# Designing a nanobody against cystatin-B

Cystatin-B is a small protein inhibitor of cysteine proteases.

Target sequence: MVKNKAEELAGKNFDEFTAVEFRSQVVAGMNYLIKVRVGGEEYVHLLVFQPLPYEGKPPVLIRIQTSKHRDDDLVPF

Starting nanobody: QVQLVETGGGLVQAGGSLRLSCAASGRTFSNYNMAWFRQAPGTEREFVALIFPGGFPFYADSVKGRFVISRDNDKNMAYLQMNSLKSEDTAIYYCGAKSANGRGVVDSDSDYEYWGQGTQVTVSS

Predicted starting complex, target first:
């Protein structure tokens, strides 16, 4: 689900898709910034928006940053 | 405080399935990421799967496609459906909880705030 959308936005398939770190950000719902390992030393950062629970809407992958490294900071984008 | 209790472990033949449950009691379950870790004798505790409050999951590569993590926020339950089990999946499985607010390290067991007692899963050949 999230992996497929991330691959679509990145324009390539990932051999691995393992979340390693996250941060949260309060909006009208919640933003999650998630660092995901997608290959040996290759990472991506995801911005996922989770609407408020009572809205009954699924989370949405908003943006992706590709070609990240393990020690790149998770910062809002 | 949050208390976690795992159930559903047992002995199963390779290729079989088991469903683990994690019952949470105490404070607000819906504010927590829920995770499963496992530990075989002589090894470190290993990340298996994580699910955010909104129900979106992440998996370790070793279980992707075979295990499905889910949650029911109304019942304060997290689940791990384990399919196509292999002998390598034999371990004690632990349910963990980490606040989804703020920052977290997904695959570090020391980052999780609450743990259950564990449930044994044994996969026979």
């Amino acid at each position: 689900m999230v992996k497929n959308k991330a691959e679509e936005l990145a324009g390539k398939n990932f051999d691995e898709f393992t979340a390693v770190e996250f941060r949260s950000q309060v909006v009208a719902g919640m933003n999650y910034l998630i660092k995901v390992r997608v290959g040996g030393e290759e990472y991506v950062h995801l911005l996922v928006f989770q609407p408020l629970p009572y809205e009954g809407k699924p989370p949405v992958l908003i943006r992706i940053q590709t070609s990240k490294h393990r020690d790149d900071d998770l910062v809002p984008f | 405080q949050v208390q976690l209790v795992e159930t559903g472990g047992g002995l199963v033949q390779a290729g079989g399935s088991l469903r683990l449950s994690c019952a949470a009691s105490g404070r607000t379950f819906s504010n927590y990421n829920m995770a499963w870790f496992r530990q075989a004798p002589g090894t470190e505790r290993e990340f298996v799967a994580l699910i955010f409050p909104g129900g979106f999951p992440f998996y370790a590569d070793s279980v992707k496609g075979r295990f499905v993590i889910s949650r029911d926020n109304d019942k304060n339950m997290a689940y791990l459906q384990m399919n196509s089990l292999k002998s390598e999946d034999t371990a004690i499985y632990y349910c963990g909880a980490k606040s989804a607010n703020g920052r977290g390290v997904v695959d570090s067991d020391s980052d999780y705030e609450y743990w259950g007692q564990g449930t044994q899963v044994t996969v026979s050949s």

The site lay mostly on the target's β-sheet, taking in the strand from T18 to S24 and nearby residues such as F17, Y32, I34, R37 and L46. Numbering is sequential along each chain and follows no antibody scheme. All structures and binding outcomes here were predicted by computation, and none was measured.

Each design modified the baseline, the best sequence so far. The first baseline was the starting nanobody, which could not be placed reliably on the target.

## F58->M/G102->A

F58->M in CDR2 and G102->A in CDR3 were together predicted to weaken binding. An aromatic ring and a flexible glycine were lost, but with no reliable complex before or after, contacts offered no explanation.

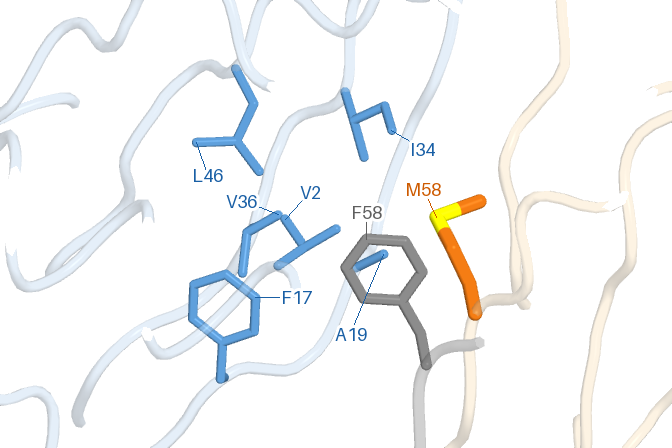
F58->M near target F17, A19 and I34, with the old side chain gray, the new one orange and target residues blue. In every panel, a dashed line is a polar contact in that particular model; the text goes by what most predictions agree on, which may be fewer bonds.

## A100->L/G104->L

The CDR3 pair A100->L/G104->L underperformed in silico. Two leucines may have crowded a loop built from small residues, although the binding mode remained unresolved.

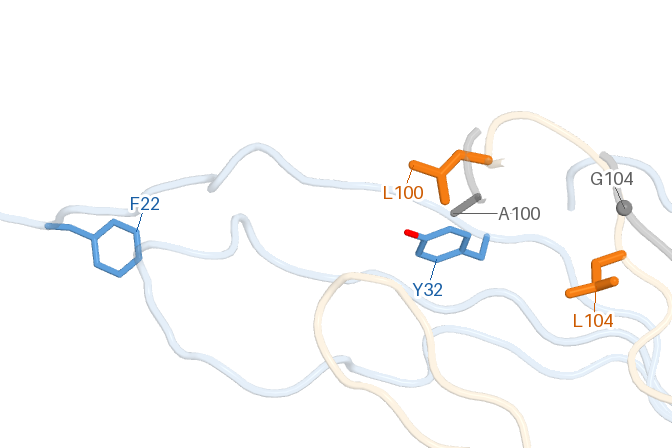
A100->L/G104->L beside target F22 and Y32.

## F52->M/G102->D

Predicted binding was weaker with F52->M/G102->D. This design removed a CDR2 ring and added a negative charge to CDR3, and it yielded no dependable structure to interpret.

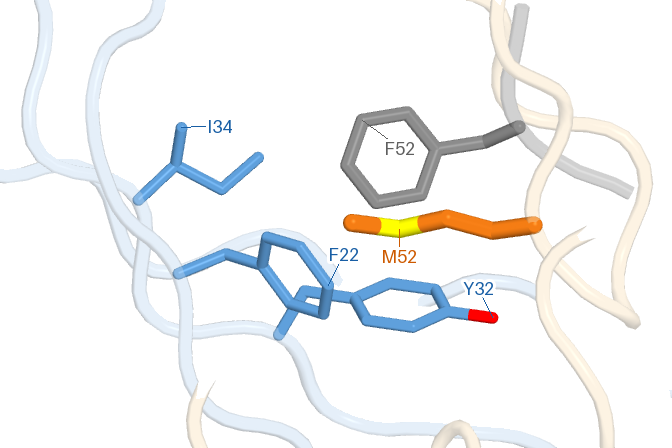
F52->M with target F22, Y32 and I34.

## F58->N/G102->D

The calculation disfavored F58->N/G102->D. Both loops became more polar, and the nanobody still lacked a defined position on the target.

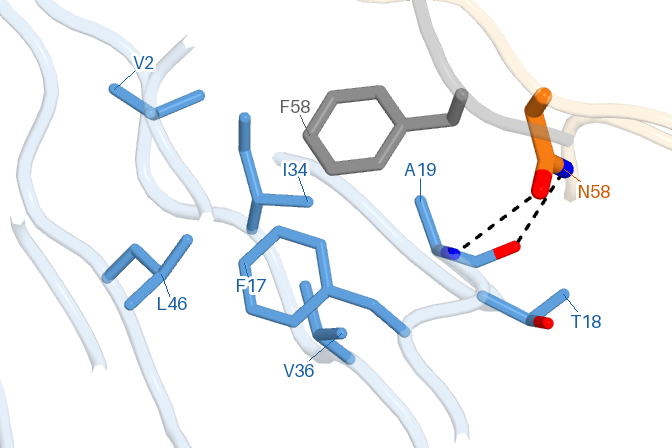
F58->N near target F17, A19, I34 and L46.

## F58->M/G102->S

F58->M/G102->S was predicted to be deleterious, and its placement stayed uncertain. Because positions 58 and 102 again changed together, neither could be blamed alone.

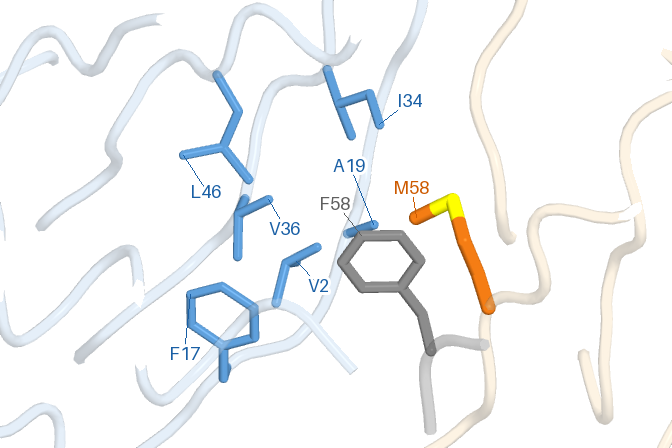
F58->M near target F17, A19, I34 and V36.

## V105->K

V105->K, in CDR3, was predicted to strengthen binding and became the baseline. A well-defined complex now appeared, although K105 only grazed target V20 and E21. Lysine may have suited an exposed position near an acidic residue better than valine did, but such light contact did not fully explain the gain.

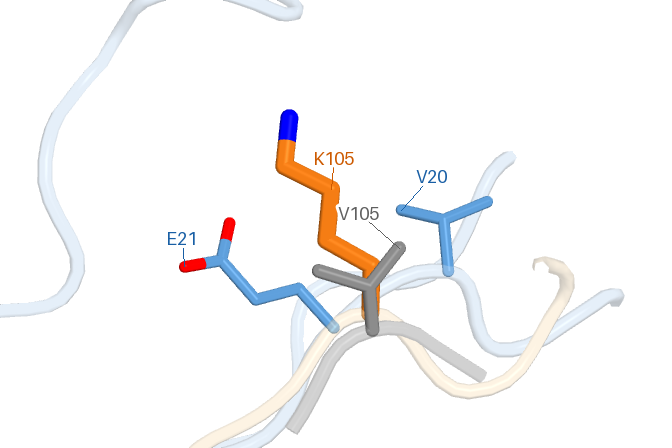
V105->K beside target V20 and E21.

## N33->W/A100->T

N33->W/A100->T underperformed the new baseline in silico. In CDR1, N33 had brushed target F22, while A100 had rested on target Y32 and hydrogen-bonded through its backbone to target S24. The complex became uncertain, perhaps because the bulky indole or the branched threonine did not fit.

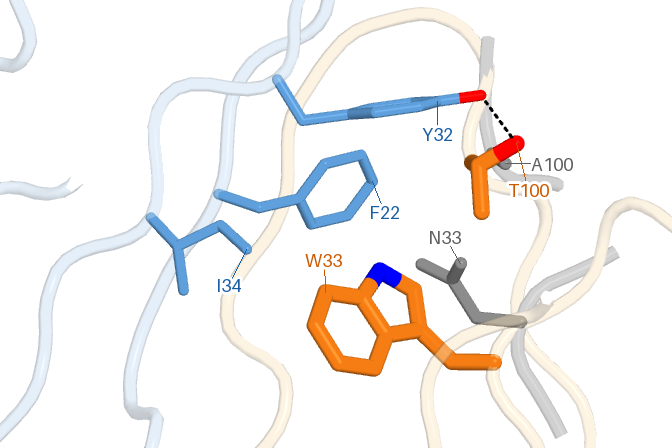
N33->W/A100->T with target F22, Y32 and I34.

## R103->Y/G104->S

With R103->Y/G104->S, predicted binding was much weaker. In CDR3, R103 had formed salt bridges with target E21 and D73 and lain against target R23 despite their like charges. G104 had made a backbone-to-backbone hydrogen bond with target F22. No reliable placement survived. Tyrosine could not replace the positive charge, and serine may have disturbed the backbone pairing.

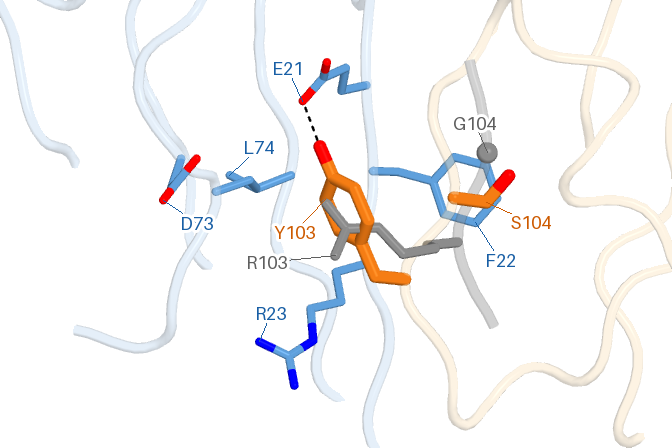
R103->Y/G104->S near target E21, F22, R23 and D73.

## L50->A

The CDR2 change L50->A was disfavored by the calculation. L50 had lightly touched target A19, whereas alanine made no lasting contact. Elsewhere, binder D107 gained a salt bridge with target R37, and binder K64 approached the similarly charged target K3. Leucine may have mattered more for supporting its neighbors than for its own contact.

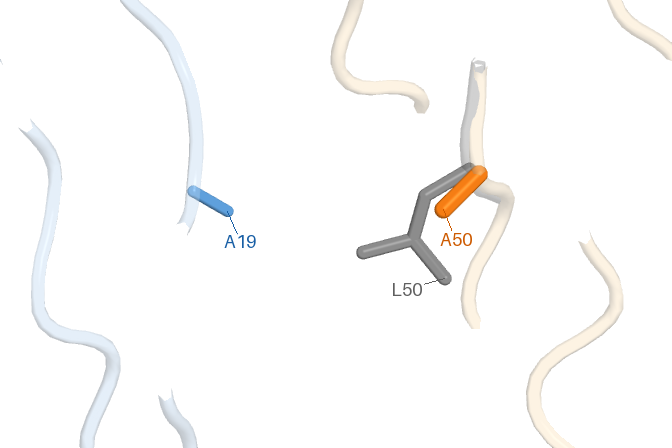
L50->A beside target A19.

## G102->P/D107->I

G102->P/D107->I, both in CDR3, was predicted to be neutral and was not kept. Proline preserved glycine's backbone hydrogen bonds to target S24, and isoleucine leaned on target V20 as aspartate had. Binder N101 and K105 gained contacts with target S24 and E21, respectively, while binder F47 and Y59 lost theirs with target T18, and binder F56 with target V2. These shifts may have cancelled out.

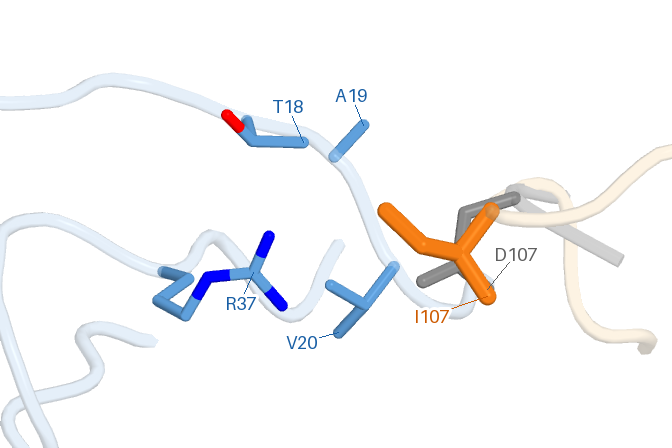
D107->I with target T18, A19, V20 and R37.

## F58->L

On its own, F58->L was predicted to weaken binding greatly. The ring had covered a hydrophobic patch formed by target F17, A19, I34, V36 and L46, and with leucine the nanobody no longer docked convincingly. Hydrophobicity alone seemed insufficient, which suggested that the patch needed phenylalanine's broad, flat surface.

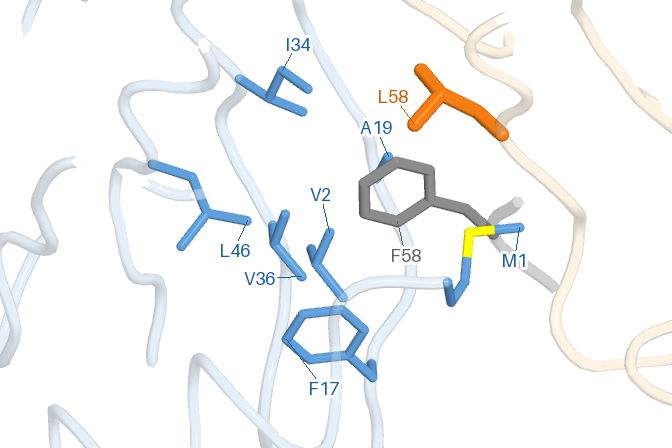
F58->L among target F17, A19, I34, V36 and L46.

## N101->G/V106->L

The CDR3 pair N101->G/V106->L outperformed the baseline in silico and was carried forward. N101 had only skimmed target S24 and M30, whereas the G101 backbone hydrogen-bonded to that serine. L106 kept valine's packing against target A19, V20 and F22 and its backbone bond to target V20, and also reached target E21.

Binder D107 gained a salt bridge to target R37, while the bond from binder G54 to target Q50 and the bridge from binder R103 to target D73 disappeared. A closer fit along the strand was a plausible reason for the gain, and either change could have supplied it.

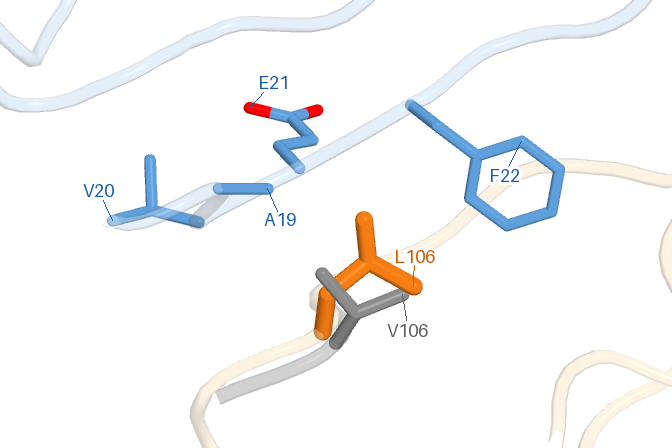
V106->L against target A19, V20, E21 and F22.

## G101->H/L106->Y

G101->H/L106->Y was predicted to be strongly deleterious. G101 had bonded to target S24 and L106 had lain along target A19 to F22, but their replacements gave no trustworthy complex. One or both rings may have been too large to sit so close to the strand.

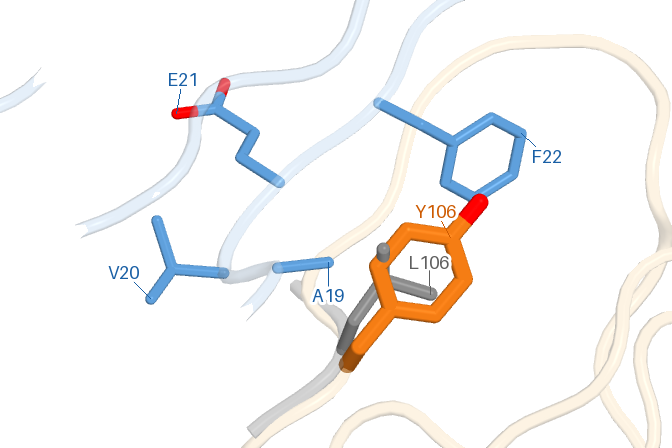
L106->Y with target A19 through F22.

## G104->R/K105->G

The calculation heavily disfavored G104->R/K105->G. Removing K105 eliminated a possible repulsion from target R70, yet the binding mode became unclear. Arginine may have obstructed the backbone bond between G104 and target F22, although losing the previously helpful lysine could also have contributed.

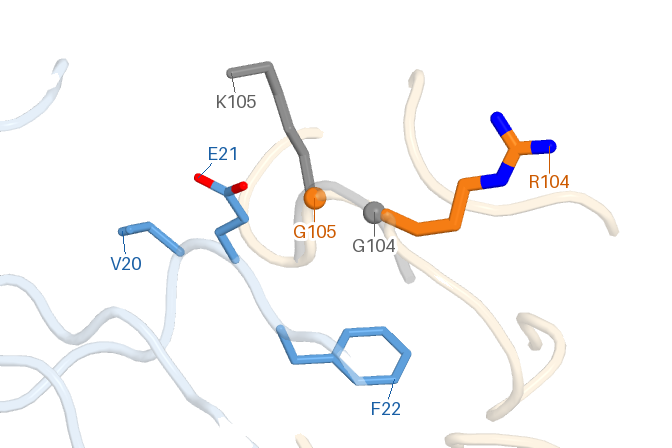
G104->R/K105->G beside target V20, E21 and F22.

## R103->L/L106->F

Predicted binding was far weaker for R103->L/L106->F, and the complex was no longer well defined. Leucine could not form R103's salt bridge with target E21, and a rigid phenylalanine may have fitted poorly where L106 had met target A19 to F22.

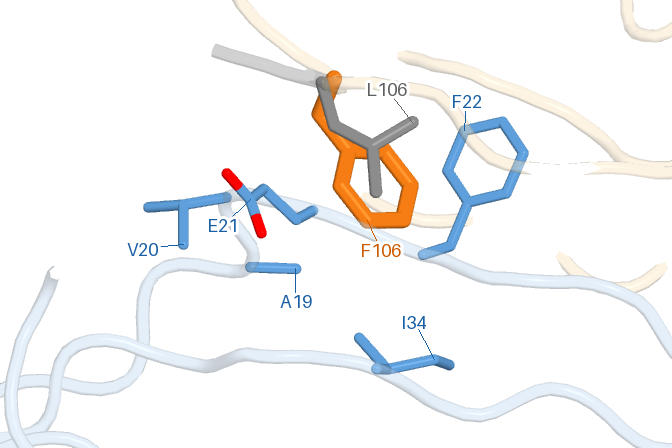
L106->F near target A19, V20, F22 and I34.

## T28->N/K98->L

T28->N/K98->L was predicted to be beneficial and became the baseline. Position 28 in CDR1 had no persistent target contact in either form. In CDR3, both K98 and L98 packed against target F22, but leucine did so without bringing a charge to a hydrophobic surface, a plausible advantage that was not tested alone. Two like-charge encounters also vanished: binder D61 with target E16, and binder K105 with target R70.

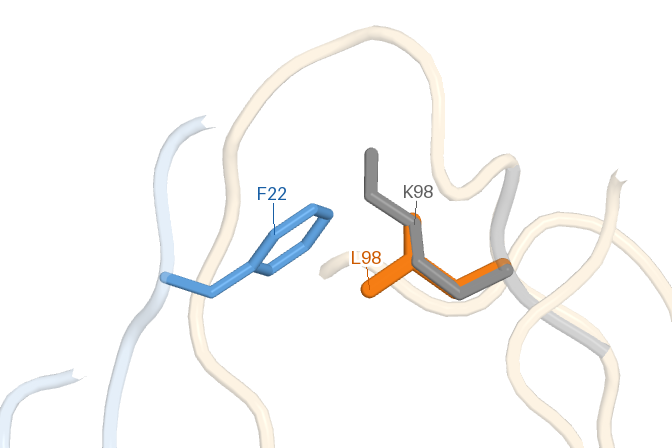
K98->L beside target F22.

## P53->I/D107->W

P53->I/D107->W underperformed by a wide margin in silico. In CDR2, P53 had made glancing contact with target Y32, while D107 had touched target V20 and formed a salt bridge with target R37. The new design could not be placed with confidence. Loss of that bridge, tryptophan's bulk or loss of proline's hold on loop shape could each have been responsible.

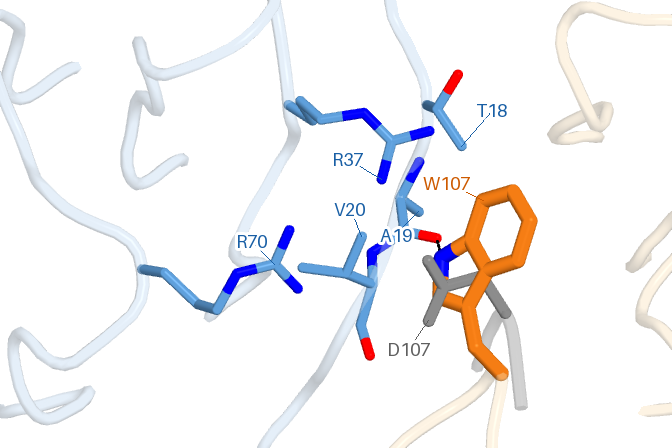
D107->W near target V20, R37 and R70.

## N33->I/E113->D

The calculation favored N33->I/E113->D, and both changes were kept. Where N33 had scarcely reached target F22, I33 packed against it. Position 113 in CDR3 made no stable target contact before or after, so added nonpolar packing was the likelier explanation, though the changes were not separated.

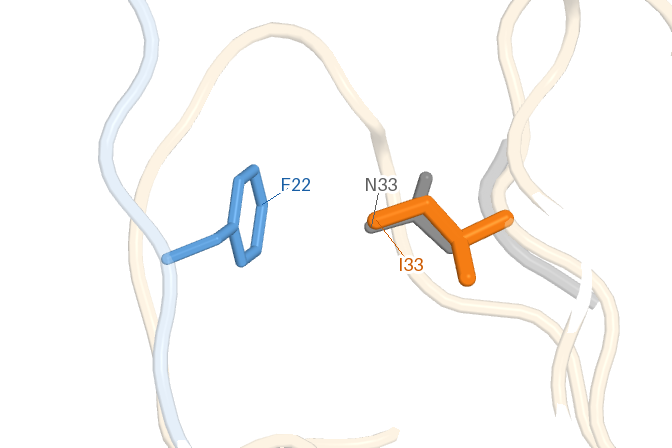
N33->I beside target F22.

## G102->R/L106->I

G102->R/L106->I was predicted to weaken binding sharply. R102 lost glycine's backbone hydrogen bonds to target S24 and only brushed target F22, R23 and S24. I106 retained leucine's contacts, and binder R103 regained its salt bridge with target D73. This pattern pointed to disrupted backbone pairing at position 102, without excluding a cost from isoleucine.

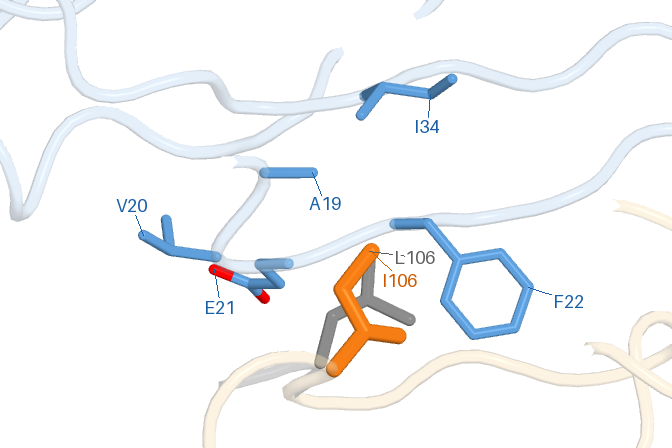
L106->I with target A19, V20, E21 and F22.

## The final design

The best design carried T28->N/N33->I/K98->L/N101->G/V105->K/V106->L/E113->D. Its predicted binding was much stronger than that of the starting nanobody, and its interface was modelled with confidence.

Final sequence: QVQLVETGGGLVQAGGSLRLSCAASGRNFSNYIMAWFRQAPGTEREFVALIFPGGFPFYADSVKGRFVISRDNDKNMAYLQMNSLKSEDTAIYYCGALSAGGRGKLDSDSDYDYWGQGTQVTVSS

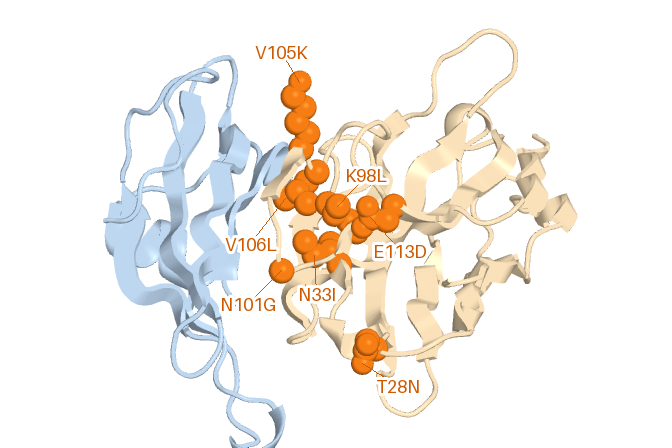
The final complex, with the target pale blue, the binder pale orange and side chains that differ from the start as orange spheres.

## What cystatin-B wants from a binder

The predictions favored a CDR3 that paired with the target's strand, with binder G102, G104 and L106 bonding backbone to backbone with target S24, F22 and V20, respectively. Small residues suited binder positions 100 to 102 and 104, although proline was tolerated at 102 in one pair.

They also favored nonpolar cover over the sheet. Binder I33, L98 and L106 placed medium-sized aliphatic side chains around target F22, while binder F52 and F56 met target Y32 and I34. Binder F58, on the patch around target F17 and A19, had the clearest case for an aromatic ring. Among charged residues, binder R103 and D107 complemented target E21 and R37, and lysine was preferred to valine at binder position 105.

The calculations argued against shrinking binder F58 or L50. With less certainty, because the changes came in pairs, they also argued against removing the charge at 103, placing aromatic rings at 33, 101, 106 or 107, and putting long side chains at 102 or 104.